# Fitting a nanobody to a nucleotidyltransferase family protein

A glutamate stands out on one helix of this target, a nucleotidyltransferase family protein from Gammaproteobacteria. Its charged side chain neighbors a low stretch of proline, alanine and glycine, with a strand running nearby. The binder was a 119-residue nanobody, numbered here sequentially along the chain.

Target: MSTKPVIGLLLAAGLSSRYRAVSGRHKLLEAVPDGLPGAGTPLALCAARSLRAGTDAVLAIVRPEDEPLAGLLAASGCEVLGFASPGLGASLAFGVRARPEAGGWLVLPADLPFVRPSTVQAVRAALAVSPCAAPAYRNQRGHPVGFGARHYAALAALDGDRGARDLLETRGWQRIGVDDPGCVADIDVPADLEACLRPR

Starting nanobody: EVQLVESGGGVVQPGGSLRLSCAASGSLSRFSFTAWYRQAPGKQRELVALIARDGYIYSADSVKGRFTISRVNAKDTVYLQMNSLRPEDTALYYCYMSRFGGYRFVHYWGQGTLVTVSS

Structure prediction before any mutation:
Amino acid sequence: MSTKPVIGLLLAAGLSSRYRAVSGRHKLLEAVPDGLPGAGTPLALCAARSLRAGTDAVLAIVRPEDEPLAGLLAASGCEVLGFASPGLGASLAFGVRARPEAGGWLVLPADLPFVRPSTVQAVRAALAVSPCAAPAYRNQRGHPVGFGARHYAALAALDGDRGARDLLETRGWQRIGVDDPGCVADIDVPADLEACLRPR
Amino acid sequence: EVQLVESGGGVVQPGGSLRLSCAASGSLSRFSFTAWYRQAPGKQRELVALIARDGYIYSADSVKGRFTISRVNAKDTVYLQMNSLRPEDTALYYCYMSRFGGYRFVHYWGQGTLVTVSS
């Protein structure tokens, strides 16, 4: 575990259908609005940078036709793989199979641009003593979710739209309490960015 | 085999302008995205600006408002217009292009063109 790389898996192959329906724009290429951390930076870059802060390399899963997103993530230093993904579970399995030699994987959907680097680092550190870990903000499980290498077979077998939820519920996970609302703040529509400007 | 040929580098005074060109040996339309990178002495290579086939543009914060990337498919050429040049822009500038090759993106690099902004 300690000598093998821990790979960040950035899941960016979603269609962003709800965001496009409201705005007509690609969610992950949107710039962070003024008043939030990373103002002016595309959402996908924020997520990629945070994930890189606690991993040895980032592997980004992007739809092959999403050329601007692929270019942006490659330019940020990610290894980019194209996958016409049917869902999050399939994207995760594809990424795990691309790096079977990893000591573990930290999995972050790209629509969580505000996860703090310190949260990513805390999840990475927890893998030294637990085969599965995730952050929690006010009793809500957040991202990234970390998996040790022993979970390879279960992760590689995921398909469709189902993520790793059943695996976490069946196998258990180390809870890491964090004061990081960004670990649960996924962006699905433009209003979600507005909500981040007005924390309650 | 794809070859990228940069031109337009040189020595310029602070506040001046240069236009870099990158000609591809073949149709530019086959590349998913193109970019300019730069590497100053003793520093890591960094992205300056990127333009995707559909026209999406990203520029680094350090050059926003001063540098403009453009892509002219009819000429199979990518340009970087560099205005309001500063000494810290001194670097070797590399043309970069990429295309999808099945499941990985294939990357092509030029040899670089030197830009020196004398103080």

All structures and outcomes came from computer predictions, and none was measured. Each variant was compared with the parent, meaning the best design up to that point.

That glutamate, the target's E67, initially met the binder's S32 and R53. The rest of CDR1 and CDR2 lay over the helix and its surroundings, while CDR3 reached the target's strand from E79 to G82.

## Y to N at position 58 and F to R at position 100

These substitutions together seemed highly unfavorable to predicted binding. In the parent, Y58 in CDR2 rested on the target's P42, L45 and L72, and F100 in CDR3 on its P64 and G82. The variant could not be placed reliably. Both changes put polar groups against nonpolar surface, but their effects could not be separated here.

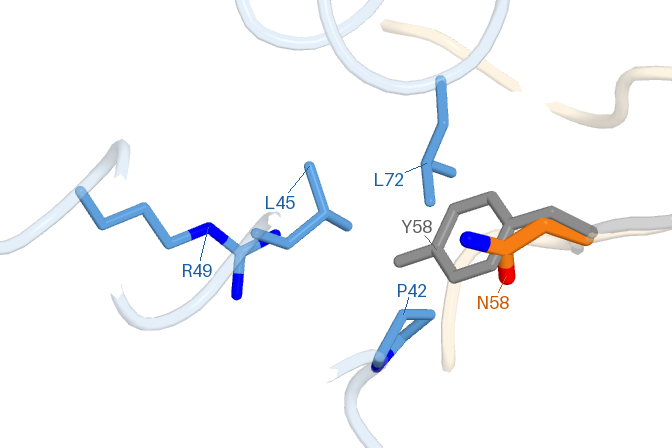
Y to N at position 58, overlaid on the parent's pose near target P42, L45, R49 and L72, with the old side chain gray, the new one orange and target residues blue. The close-ups each come from a single predicted structure, whose polar contacts are dashed; only those that persist from model to model count as bonds in the text.

## F to L at position 33

This variant showed much poorer predicted binding. F33 in CDR1 had covered the target's A70, G71 and A74, and with leucine no dependable pose emerged. Such small residues leave a shallow helix face, which a broad ring probably covers better than a branched chain.

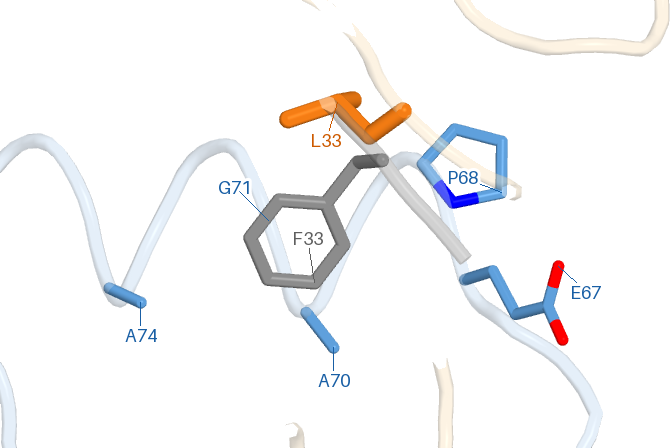
F to L at position 33, with target E67, P68, A70, G71 and A74.

## R to S at position 53

With serine here, predicted affinity fell sharply. R53 in CDR2 had formed a salt bridge with the target's E67. The variant's placement was uncertain, but serine has neither the reach nor the charge to replace that pairing.

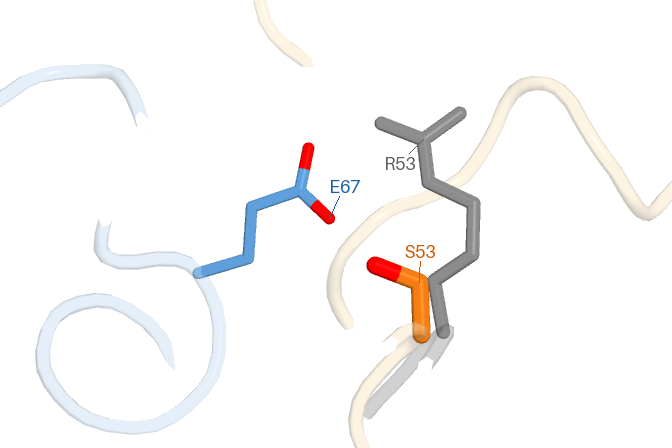
R to S at position 53, overlaid on the parent's pose beside target E67.

## Y to N at position 56

Set against the parent, this variant was far inferior in predicted binding. Y56 in CDR2 had leaned on the target's L29 and P68. No convincing pose remained, plausibly because a short polar amide offers little to these hydrocarbon side chains.

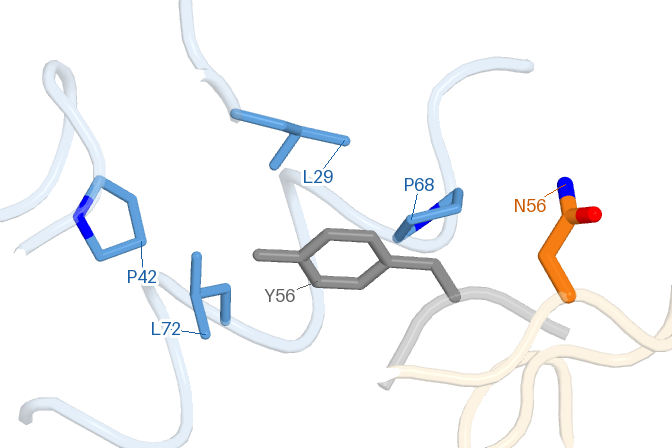
Y to N at position 56, with target L29, P42, P68 and L72.

## Y to L at position 56

Leucine at the same position appeared strongly unfavorable to modelled binding, and it too left the pose unresolved. Hydrophobicity alone was evidently insufficient. Spanning the target's L29 and P68 may take the length and flat face of tyrosine.

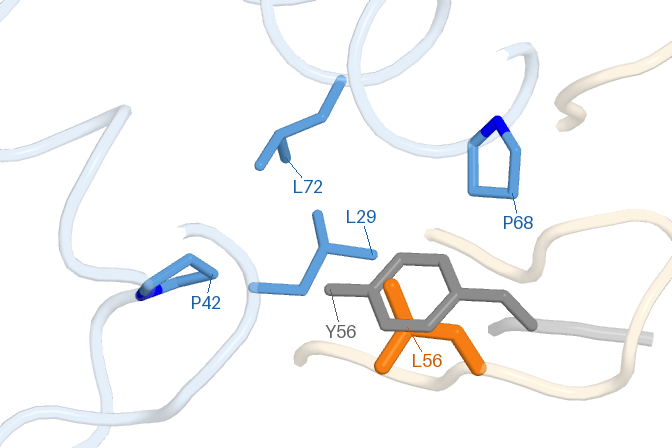
Y to L at position 56, with target L29, P42, P68 and L72.

## S to L at position 32 and Y to D at position 56

The double variant showed far poorer computed binding. L32 in CDR1 still touched the target's E67 but could not make serine's hydrogen bond, and D56 found no stable partner. The nanobody shifted, with its F33 sliding from A70 and A74 toward E67 and P68, and its L47 moving from A75 to L72. Either substitution could have contributed.

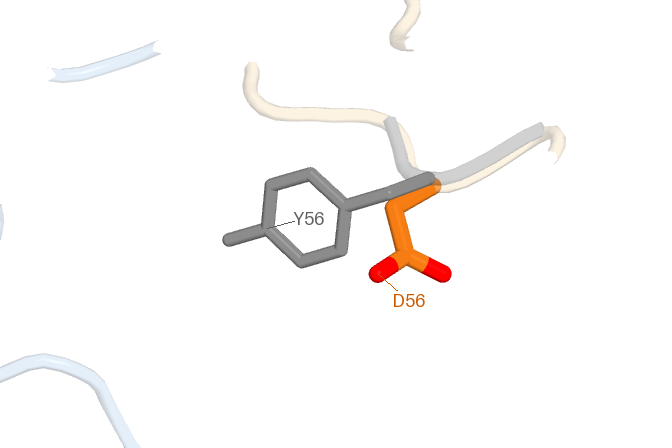
Y to D at position 56, with the parent overlaid on the new pose and no target residue close enough to draw.

## S to A at position 32

With alanine here, predicted affinity dropped. A32 stayed against the target's E67, but the hydrogen bond disappeared with the hydroxyl. The binder's F33 also lost A70 and A74, while its L50 traded G71 for L72 and its F100 gained A70 and V80. The hydroxyl may help hold CDR1 in register on the helix.

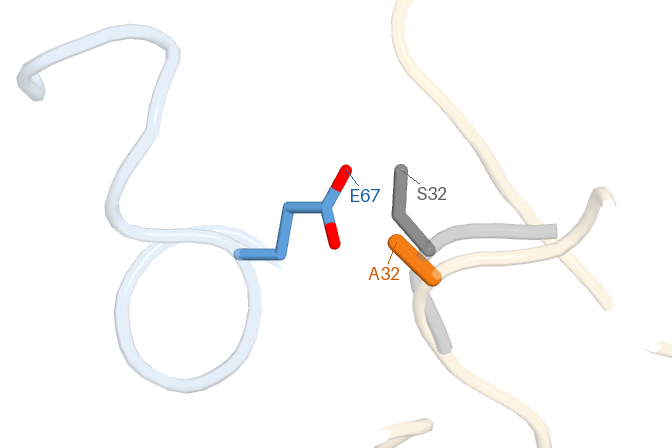
S to A at position 32, beside target E67.

## Y to D at position 103

Compared with the parent, this variant's predicted binding was inferior. Y103 in CDR3 had lain against the target's L81 and made a backbone-to-backbone hydrogen bond with G82. Aspartate kept the bond but lost L81, and other contacts rearranged, including F33 leaving A70 and A74. The side chain therefore seemed to matter too, as a short carboxylate is a poor cover for leucine.

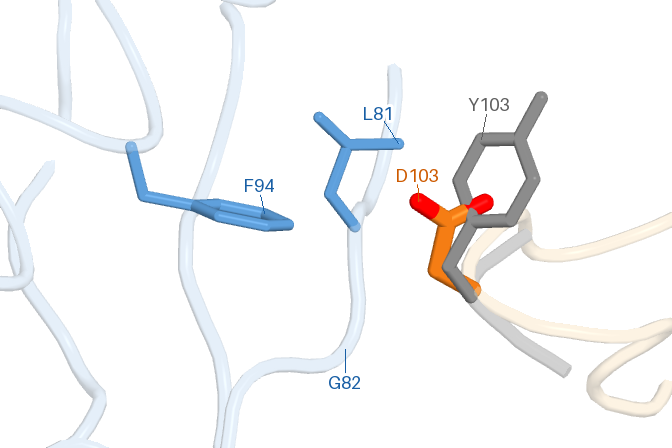
Y to D at position 103, with target L81, G82 and F94.

## Y to N at position 58

On its own, this substitution seemed very unfavorable to predicted binding. Without the ring that had covered the target's P42, L45 and L72, there was no trustworthy pose. Asparagine is probably too small and polar for that patch. This change could account for the earlier double variant's result, leaving arginine at position 100 unjudged.

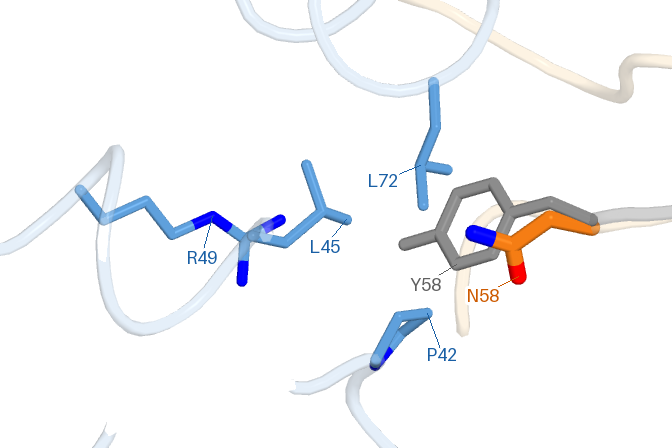
Y to N at position 58, overlaid on the parent's pose near target P42, L45, R49 and L72.

## A to H at position 52 and Y to I at position 103

This variant showed much weaker predicted binding and no well-defined pose. A52 in CDR2 had sat against the target's P68, where histidine might be too bulky. Isoleucine might also fit the target's L81 less well than Y103 had. Neither was tested alone, so the cause stayed open.

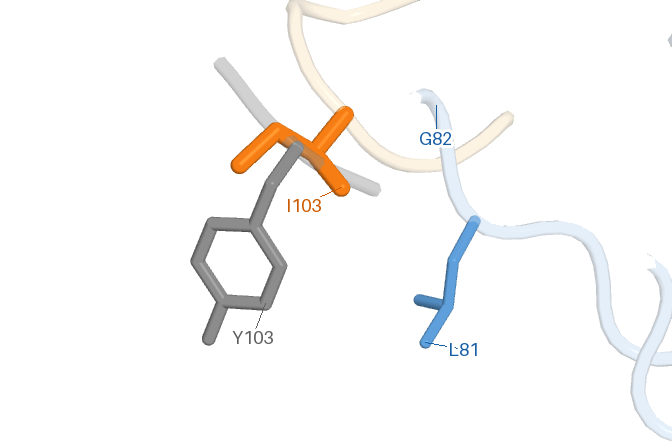
Y to I at position 103, with target L81 and G82.

## A to V at position 52 and F to Y at position 105

With this pair, predicted affinity rose, and the variant became the parent. V52 kept alanine's contact with the target's P68 and also reached E67. Y105 in CDR3 met A70 and V80 just as phenylalanine had, while the framework's Y37 stopped packing against the target's A75. Valine may have filled a small gap, but neither substitution could be credited individually.

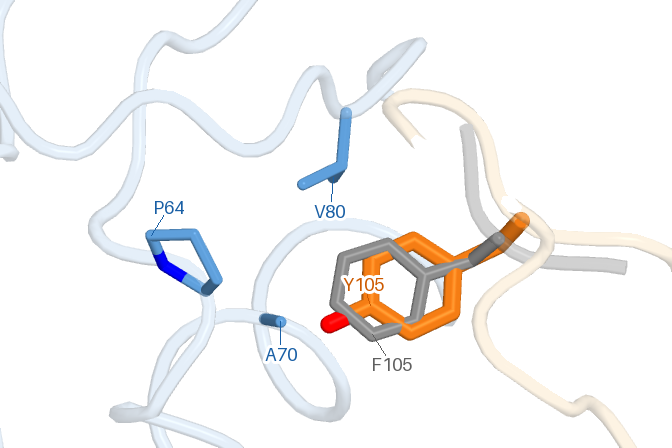
F to Y at position 105, with target P64, A70 and V80.

## T to S at position 34

Against its new parent, this variant proved superior in predicted binding, and S34 was carried forward. Neither threonine nor serine at this CDR1 position made lasting contact with the target, although the binder's L50 gained a contact with L72. Removing a methyl group may have let neighboring residues settle, but the contacts did not establish a cause.

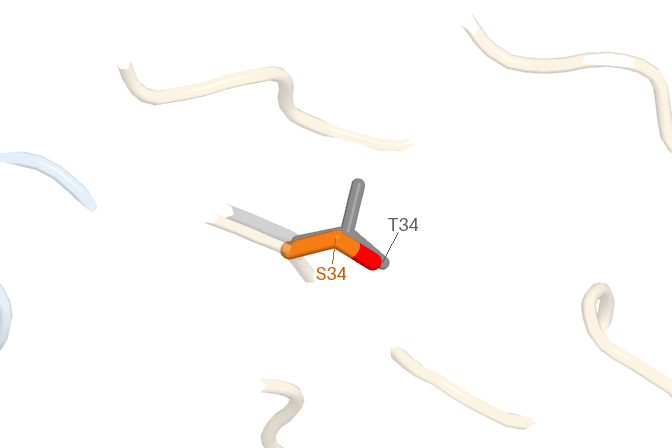
T to S at position 34, with no target residue close enough to draw.

## Y to L at position 105

Leucine here appeared favorable to predicted binding, and it passed into the next parent. L105 kept the target's V80 but gave up A70, while the binder's F100 picked up both. A smaller hydrophobic side chain may have made room for F100 to settle between helix and strand.

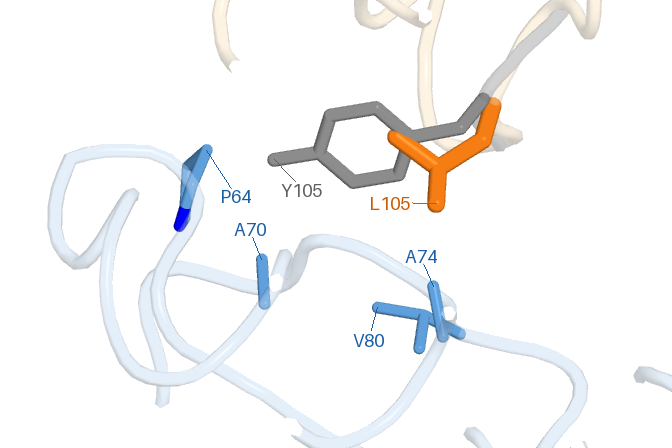
Y to L at position 105, with target P64, A70, A74 and V80.

## L to S at position 105

This variant showed far poorer modelled binding. S105 exchanged leucine's packing on the target's V80 for a hydrogen bond between their backbones. The binder's F100 gained V62 and L81, and its H107 reached A74, but S32 lost E67 altogether and Y103 lost L81. Position 105 seemed to need some nonpolar bulk to keep the wider interface seated.

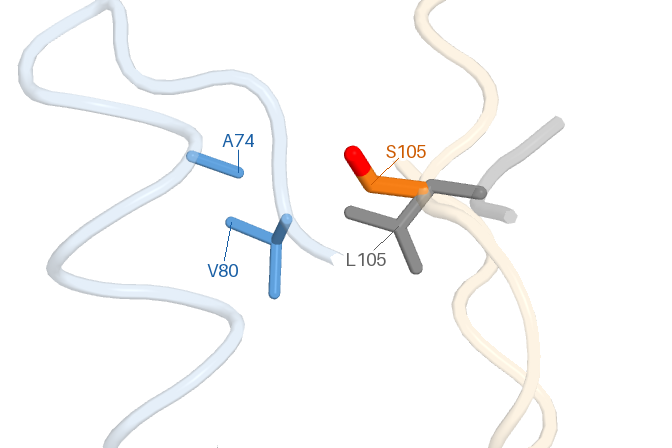
L to S at position 105, with target A74 and V80.

## Y to L at position 56, in the updated parent

With leucine at position 56, predicted affinity again fell steeply. L56 retained the target's P68 but missed L29. The binder's Y58 also came away from P42 and L45, and its L50 from L72, suggesting that Y56 supported the seating of its CDR2 neighbors.

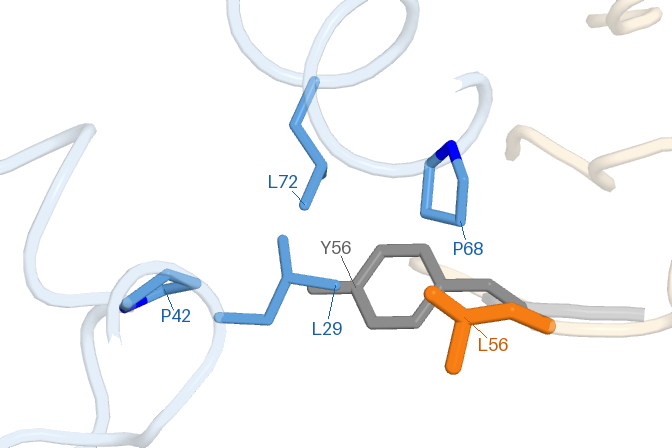
Y to L at position 56, with target L29, P42, P68 and L72.

## The resulting design

The best design overall differed from the start by T to S at position 34, A to V at position 52 and F to L at position 105, the last by way of tyrosine. Its predicted binding was far better than the start's, with a confidently modelled interface.

Final nanobody: EVQLVESGGGVVQPGGSLRLSCAASGSLSRFSFSAWYRQAPGKQRELVALIVRDGYIYSADSVKGRFTISRVNAKDTVYLQMNSLRPEDTALYYCYMSRFGGYRLVHYWGQGTLVTVSS

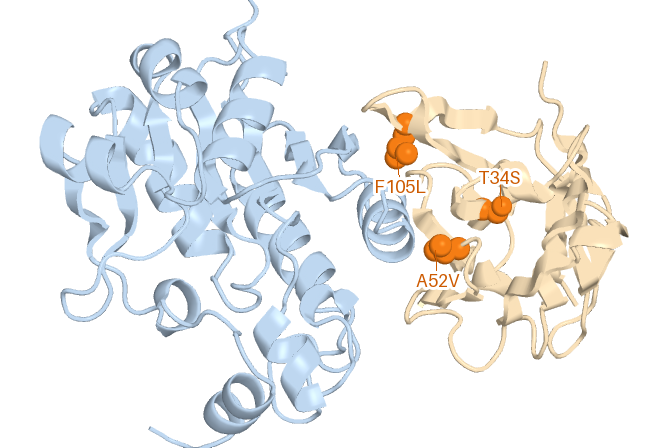
The whole final complex, with the target pale blue, the binder pale orange and side chains that differ from the start as orange spheres.

## What this target wants from a binder

The predictions favored aromatic rings over the target's shallow nonpolar patches: binder F33 on A70, G71 and A74, Y56 across L29 and P68, and Y58 on P42, L45 and L72. At the target's E67, they favored a hydroxyl from binder position 32 and a long, positively charged side chain from position 53.

Along the target's strand, the preferred design used Y103 to cover L81 and F94 while bonding to the backbone of G82, with a medium-sized hydrophobic residue, L105, on V80. Serine was favored at binder position 34. Valine suited position 52, though it was introduced only as part of a pair. The binder's F100 bridged helix and strand, R104 paired with the target's E79, and Y37 hydrogen-bonded to the backbone of A75, but none of these was tested in isolation.

The predictions argued against leucine at binder positions 33 and 56, short polar or acidic residues at 56, 58 and 103, serine at 105, and removing either S32's hydrogen bond or R53's salt bridge to E67.